A phenylalanine, set in a helix among leucine, valine and arginine side chains, gave this site on an AfsR/SARP family transcriptional regulator from Actinomycetes its character. An 82-residue helical minibinder lay against it and was altered by one or two swaps at a time, each variant being compared with the parent, the best design up to that point. All structures and binding effects described here were predicted by computation, and none was measured.

Target sequence: MRFGVLGPLGVWTAEGEPVAVPEAKVRALLAVLLAHDGPVPTDRLVDDLWGAEPPGNPTNTVQTKVSQLRRAIGRELVTRGPAGYALAADADAVDAHRFRRLVAQARATG

Starting binder sequence: MSKKILIEIIANLMEVFYPNKEEVIKKDLETKSKEELEEILEDMLIYVMENGSKYHEVFGVFDKIREEVREFYQEFIDERYR

Predicted starting complex, target first:
């Protein structure tokens, strides 16, 4: 699974086939997980997704959006631990993380 | 910046628009001069800064990513036109 956030949000299989994430808030959840390096606590997810206007039951709403994301991209890619939810993707599977690595490489050699 | 690193950065930026085309893109980029690659990178960085993800619900998160691209763009321009 490969992910892009430098342009429009994009998800593809390793073979290059697009993967649909149809609901806007589920896409936003994916984007938050992609932008963070490591687990994101549920309260931070609520803040990132809704800001000052959280839903009536924020923890339950996050759980529902996580379940929808897992159906779209695979259960194994969205992990939960004591520190929160994380995307279990290789850093090189995410274009922003590759960009950071390549830029660091350019600065070190150049 | 080396030609190899230029090609890697350009191919990474192009992936969102041309998924699963990395090998074809890299082979084409390898035929170009370093100056041509620098022009392409400049154009791609401008494009990403102007057309990156604009998902409103996570605006602050994407602002950080855009800031990182803008910082690299400025470093690249300063070096190129020094």
């Amino acid at each position: 699974m490969r992910f892009g956030v430098l342009g429009p949000l994009g998800v593809w299989t390793a073979e290059g086939e697009p993967v649909a994430v149809p609901e806007a808030k589920v896409r936003a959840l994916l984007a938050v997980l992609l932008a963070h390096d490591g687990p994101v606590p549920t309260d931070r997810l609520v803040d990132d997704l809704w800001g000052a206007e959280p839903p009536g039951n924020p923890t339950n709403t996050v759980q529902t959006k996580v379940s929808q994301l897992r159906r779209a991209i695979g259960r194994e890619l969205v992990t939960r631990g004591p520190a929160g939810y994380a995307l279990a993707a290789d850093a090189d599977a995410v274009d922003a993380h590759r960009f950071r690595r390549l830029v660091a490489q350019a600065r070190a050699t150049g | 910046m080396s030609k190899k690193i230029l090609i890697e950065i350009i191919a990474n930026l192009m992936e969102v628009f041309y998924p699963n085309k990395e090998e074809v893109i890299k082979k084409d980029l390898e035929t170009k001069s370093k100056e041509e690659l620098e022009e392409i990178l400049e154009d791609m960085l401008i494009y990403v800064m102007e057309n990156g993800s604009k998902y409103h619900e996570v605006f602050g998160v994407f602002d950080k990513i855009r800031e990182e691209v803008r910082e690299f763009y400025q470093e690249f321009i300063d070096e190129r036109y020094r």

That phenylalanine, F99, was surrounded by the binder's I9 and L13 from helix 1, L45 from helix 3, and V69 and F72 from helix 4. A binder loop laid V58, V61 and F62 over a second nonpolar patch around target A31 and A35. Binder glutamates formed salt bridges with the target's R2, R98, R100 and R107.

N20Q, in the binder loop after helix 1, was predicted to bind about as well as the parent and was not kept. Asparagine had rested against target E15 and G16 and hydrogen-bonded to the backbone of the former. Glutamine, a methylene longer, found no lasting contact, which suggested that these interactions contributed little.

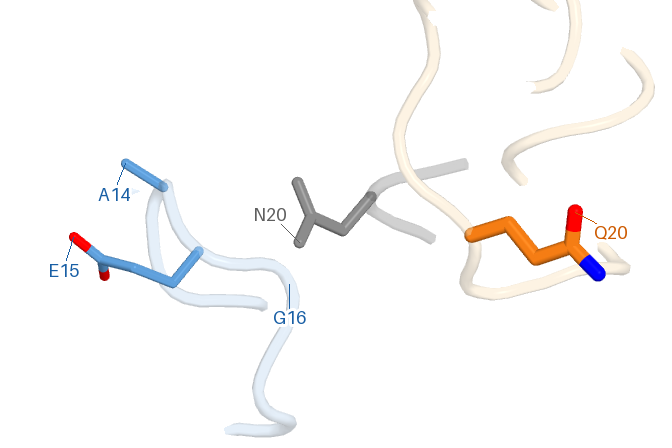
N20Q, with the old side chain in gray, the new one in orange, and target A14, E15 and G16 in blue. Here and below, any dashes link polar atoms that lie close in one sampled model; the text follows the consensus of the predictions, so the two can differ.

L45F, in helix 3, was worth a look because it left modelled binding essentially unmoved. Both side chains lay against target F99, so there appeared to be room for a ring but no reward for one. Leucine stayed.

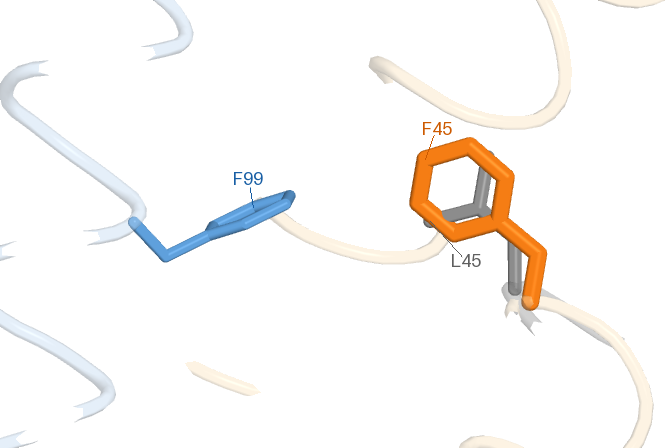
L45F beside target F99.

The N12Y variant's predicted affinity sank far below the parent's. From helix 1, asparagine had touched target D95, R98 and L102, hydrogen-bonding to R98 and the D95 backbone. With tyrosine the binder could not be placed reliably, perhaps because the ring was too bulky for this enclosed position.

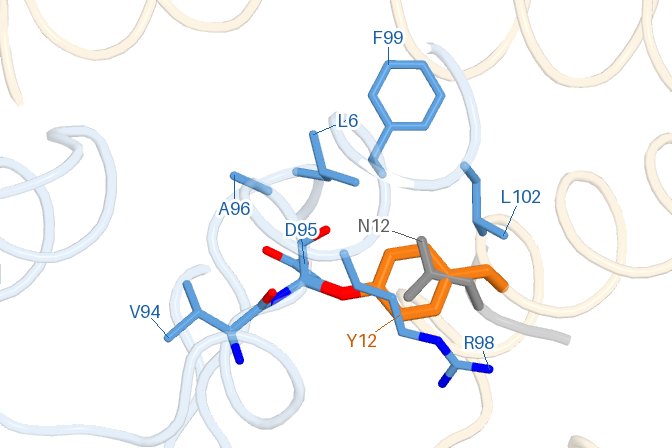
N12Y among target L6, D95, R98, F99 and L102.

Set against the parent, P19Y was computed to be about equivalent and was not adopted. Tyrosine met target W12, as the loop proline had. The binder's neighbouring N20 lost its hold on target E15 and G16, again with no evident net cost.

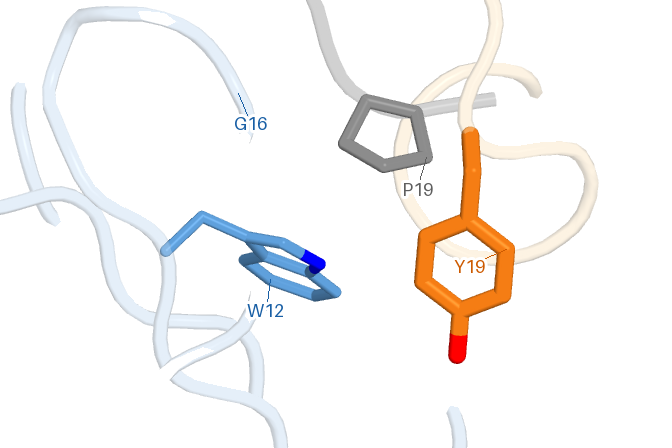
P19Y with target W12 and G16.

I9Y with L45M deserved attention because it severely impaired predicted binding. Binder I9 had lain against target F99 and L102, and L45 against F99, but the variant had no dependable docking arrangement. A large, hydroxyl-bearing ring may have fitted this nonpolar cluster poorly, although the effects of the two swaps could not be separated.

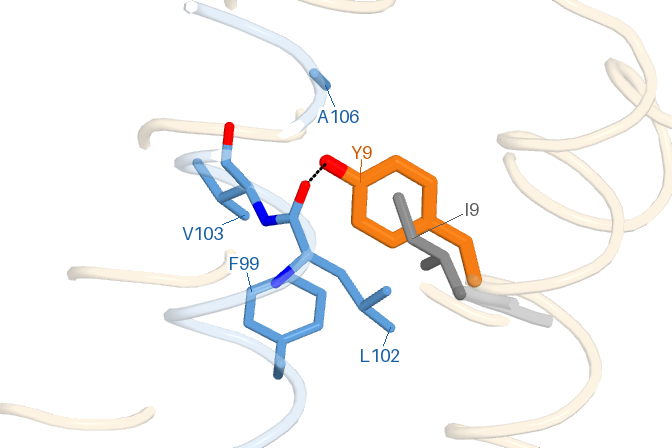
I9Y facing target F99, L102, V103 and A106.

With N12T and S53F together, expected affinity rose above the parent's, and this variant became the new parent. Threonine gave up asparagine's hydrogen bonds and its contact with target L102, stayed against D95 and R98, and reached F99. In helix 3, serine's backbone hydrogen bond to target G7 gave way to a phenyl ring against L6. Elsewhere, binder E22 gained a salt bridge to target R2. Both swaps plausibly buried more nonpolar surface, but neither could be credited alone.

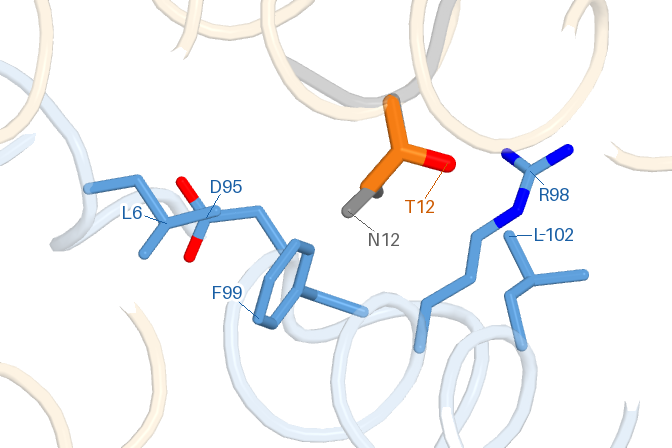
N12T among target L6, D95, R98, F99 and L102.

K54E, compared with this parent, was predicted to bind far more weakly. The lysine, in the loop after helix 3, had made no persistent contact with the target, yet glutamate left the binder without a credible placement. The contacts did not explain the loss.

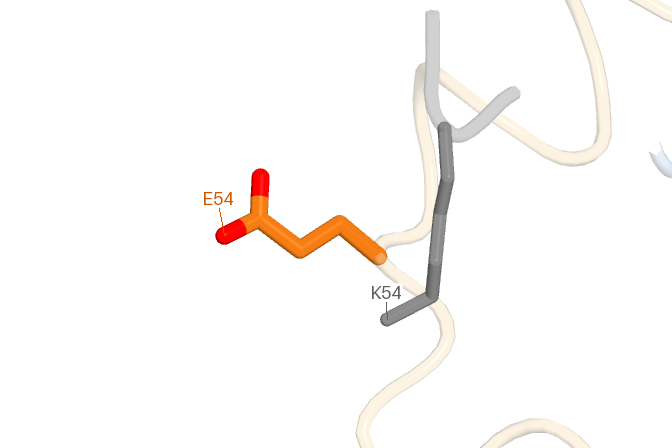
K54E, laid onto the parent's pose, with no target residue near enough to be drawn.

The binder swaps M1L and E15L were of interest because together they impaired modelled binding. Leucine at the chain's start touched target A106 just as methionine had. In helix 1, however, glutamate had formed salt bridges with target R2 and R98, whereas leucine only grazed those arginines and W12. Lost charge pairing was the likelier cause, though it was not tested separately.

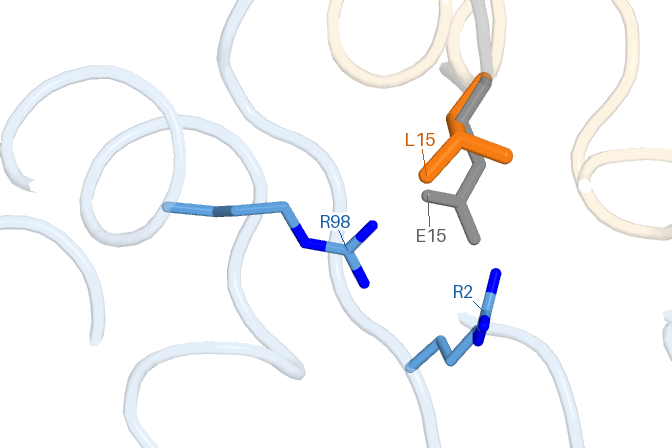
Binder swap E15L near target R2 and R98.

The predicted affinity of the variant carrying L45W and E68A fell far below the parent's. Binder L45 had touched target F99, and E68 in helix 4 had paired with R100. No trustworthy complex emerged after the swaps. Crowding by the indole, loss of the salt bridge, or both could have been responsible.

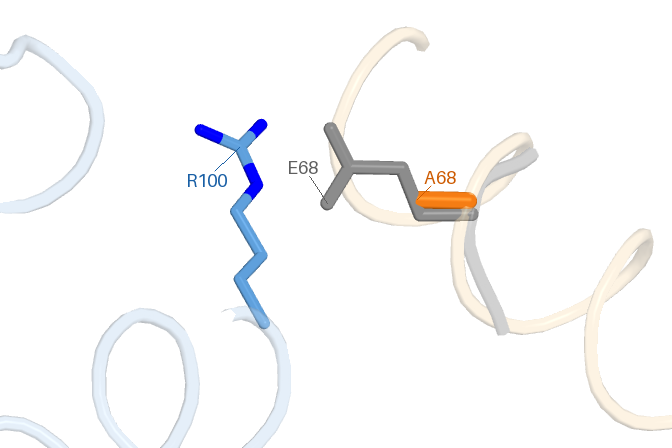
E68A beside target R100.

E8Q with I9W, both in helix 1, was computed to bind much more weakly than the parent. Glutamine kept only a trace of glutamate's contact with target L102. Tryptophan retained F99 and L102 and added V103, but binder M1 and I5 came away from target A106, and I5 from Q105 as well. The large ring may have propped up the start of the helix. That reading fitted the earlier I9Y variant, although each ring had arrived with a second swap.

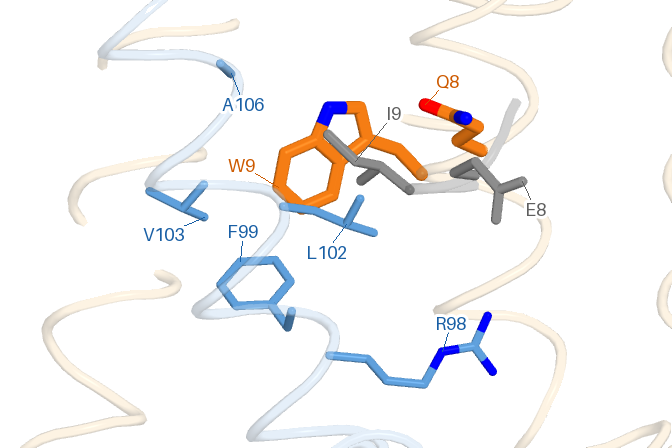
I9W and E8Q with target R98, F99, L102, V103 and A106.

I5L, early in helix 1, merited a look because it hardly moved predicted binding. Leucine kept isoleucine's contacts with target Q105 and A106 and also reached L102. The extra contact brought no clear benefit, and the parent stood.

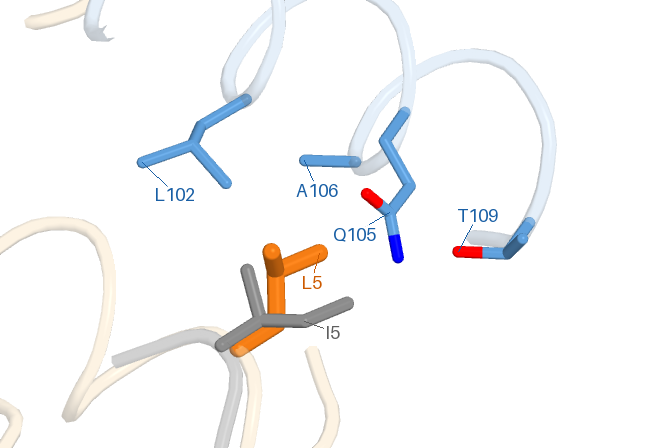
I5L alongside target L102, Q105, A106 and T109.

The F72W variant's expected affinity dropped below the parent's. From helix 4, tryptophan covered target F99 and V103 as phenylalanine had, but the binder's loop residue Y55 lost its contact with R27 and its hydrogen bonds to the A24 and A28 backbone. The larger ring may have shifted how the whole binder sat.

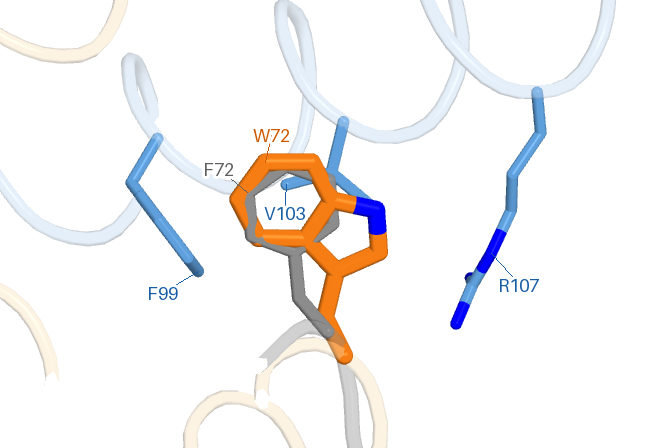
F72W with target F99, V103 and R107.

Relative to the parent, E22K with F72T gave far weaker modelled binding. In helix 2, glutamate had paired with target R2 and R98, while lysine, which shares their charge, held no steady contact. Threonine still touched F99 and V103 but offered much less nonpolar surface than a phenyl ring. Either change could have been costly.

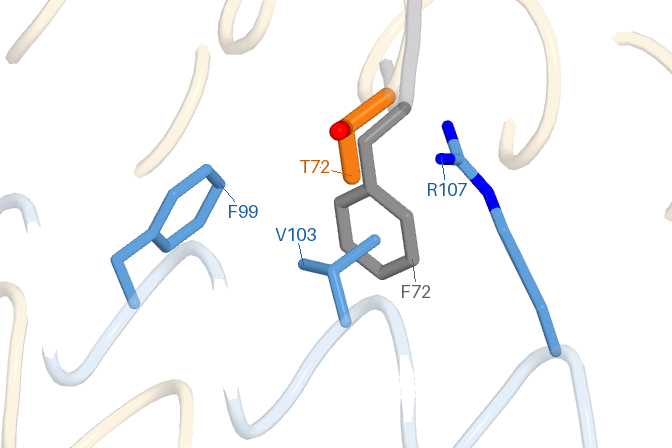
F72T with target F99, V103 and R107.

F72S was instructive because, on its own, it greatly impaired predicted binding. The small, polar serine merely brushed target F99, V103 and R107, and binder E22 lost its salt bridge to R2. Together with the tryptophan result, this suggested that the position needed substantial nonpolar bulk, with phenylalanine near the best size.

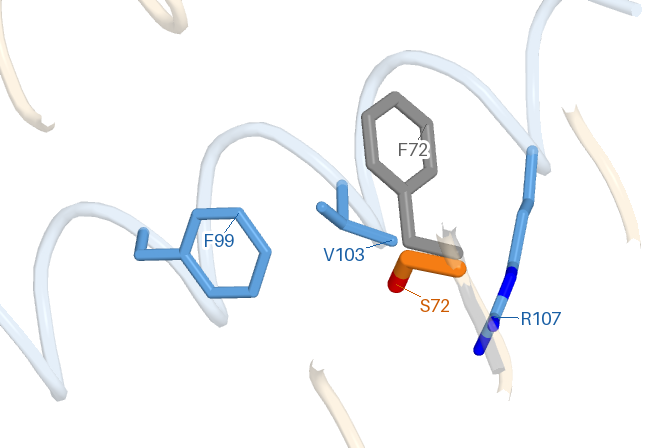
F72S with target F99, V103 and R107.

With V61K and E75L, computed affinity sank below the parent's. The loop valine had rested on target V32 and A35, whereas lysine formed a salt bridge with D48 while approaching the like-charged R44. In helix 4, leucine surrendered glutamate's salt bridge to R107 and scarcely reached that residue. The new ion pair apparently did not repay the combined losses.

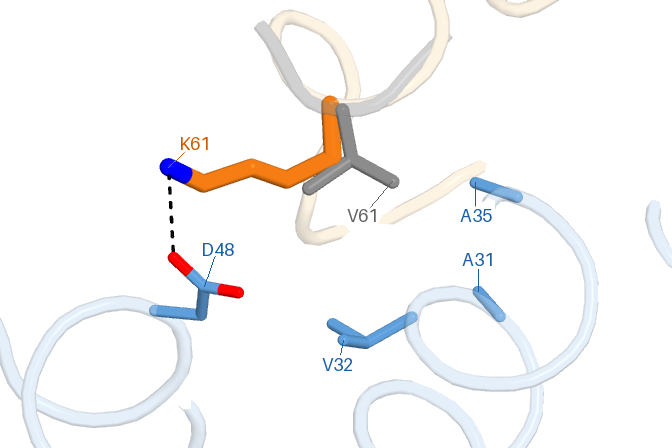
V61K near target A31, V32, A35 and D48.

F62Y was predicted to bind more strongly than the parent and took its place. The ring, in the loop before helix 4, kept its contacts with target V5, A31 and A35, and the added hydroxyl hydrogen-bonded to the A31 backbone. Nearby, binder G52, H56 and F59 gained hydrogen bonds to the backbone of target G7, V5 and D48, respectively, although some contacts lapsed, including binder E22's salt bridge to R2. The hydroxyl probably helped seat the loop without sacrificing nonpolar packing.

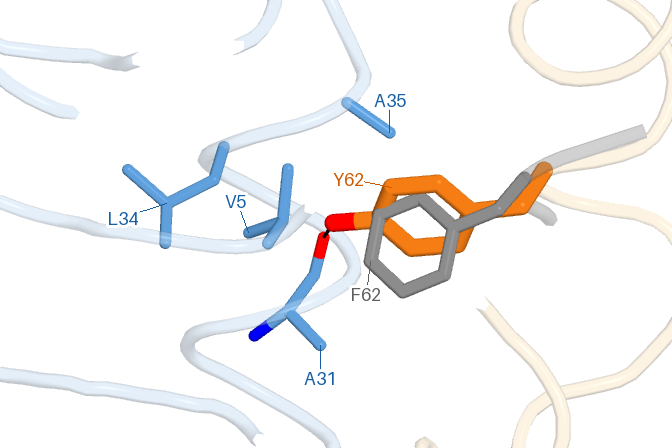
F62Y among target V5, A31, L34 and A35.

K54E was worth another look on the new parent, because it again impaired modelled binding, though less severely. Lysine had no stable partner, and glutamate only skimmed target G7 and P8. The hydrogen bonds from binder G52 to target G7 and from H56 to V5 disappeared, hinting at an indirect effect on the loop's shape.

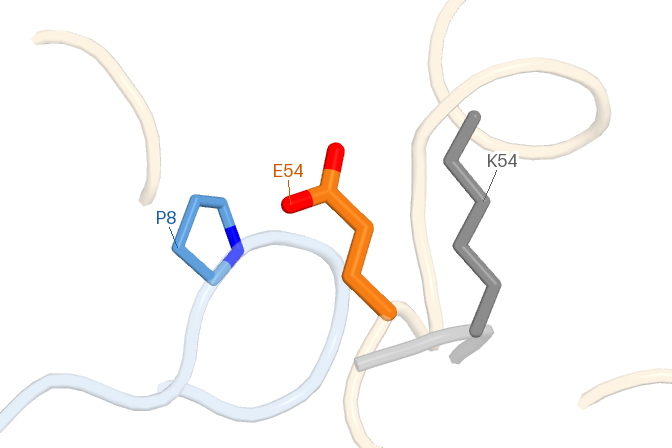
K54E near target P8.

The predicted affinity of the variant combining I5L and K54E fell below the parent's. Leucine again added target L102 to its contacts with Q105 and A106, while position 54 held no lasting contact before or after. The same G52 and H56 hydrogen bonds were lost. Given the results of each swap alone, K54E was the probable cause.

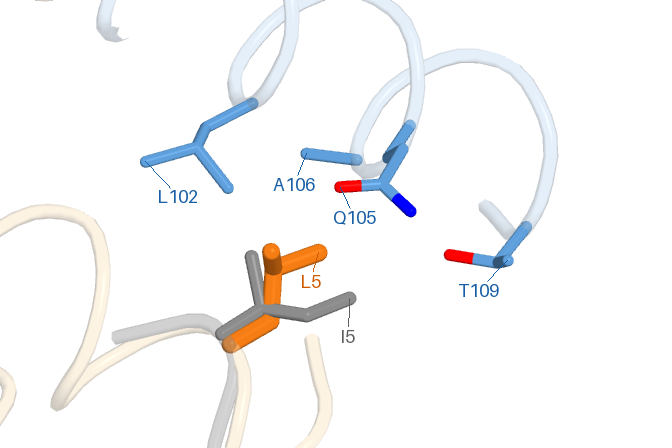
I5L alongside target L102, Q105, A106 and T109.

Against the parent, F59E with F72E was computed to bind far more weakly. The binder's loop residue F59 had spread over target D48, L49, W50 and G51, with a backbone hydrogen bond to D48, and F72 had covered F99 and V103. With both rings replaced, no convincing bound arrangement remained. Burying carboxylates, one of them beside an aspartate, was presumably unfavourable, but the share of each swap was unknown.

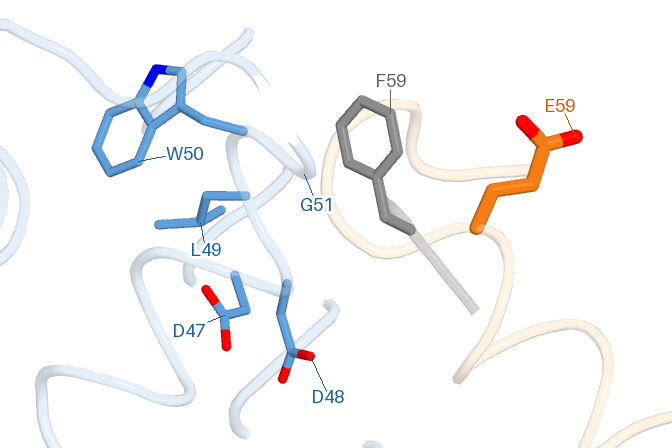
F59E, laid onto the parent's pose, with target D47, D48, L49, W50 and G51.

The best design overall carried N12T, S53F and F62Y. Its interface was modelled with confidence, and its predicted binding was far better than that of the starting design.

Final binder sequence: MSKKILIEIIATLMEVFYPNKEEVIKKDLETKSKEELEEILEDMLIYVMENGFKYHEVFGVYDKIREEVREFYQEFIDERYR

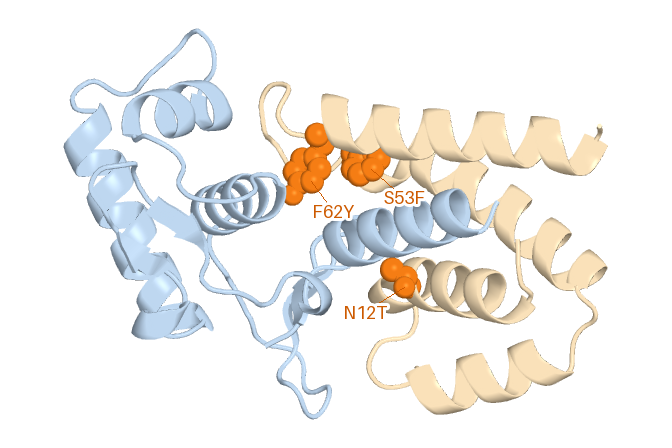
The final complex, with the target in pale blue, the binder in pale orange, and the side chains changed by N12T, S53F and F62Y as orange spheres.

The predictions favoured a closely fitted nonpolar cluster around target F99, built from binder I9, L13, L45, V69 and F72. Phenylalanine was the best residue tried at 72, and position 45 accepted leucine or phenylalanine. At 12, compact side chains were preferred to tyrosine, and the final threonine both touched target F99 and hydrogen-bonded to R98. Variants with large rings at 9 or tryptophan at 45 fared poorly, though always alongside another swap.

Across the rest of the site, the favoured binder placed F53 against target L6, F59 over the stretch from D48 to G51, and Y62 where it could both pack and hydrogen-bond to the A31 backbone. It kept glutamates at 8, 15, 22, 68 and 75 opposite the target's arginines, although their individual worth was never isolated. Binder positions 5, 19 and 20 tolerated the swaps tried without gain. The predictions argued against overfilling the F99 cluster, trading interface rings for small polar or charged side chains, and placing glutamate at binder position 54, which mattered even without a steady contact of its own.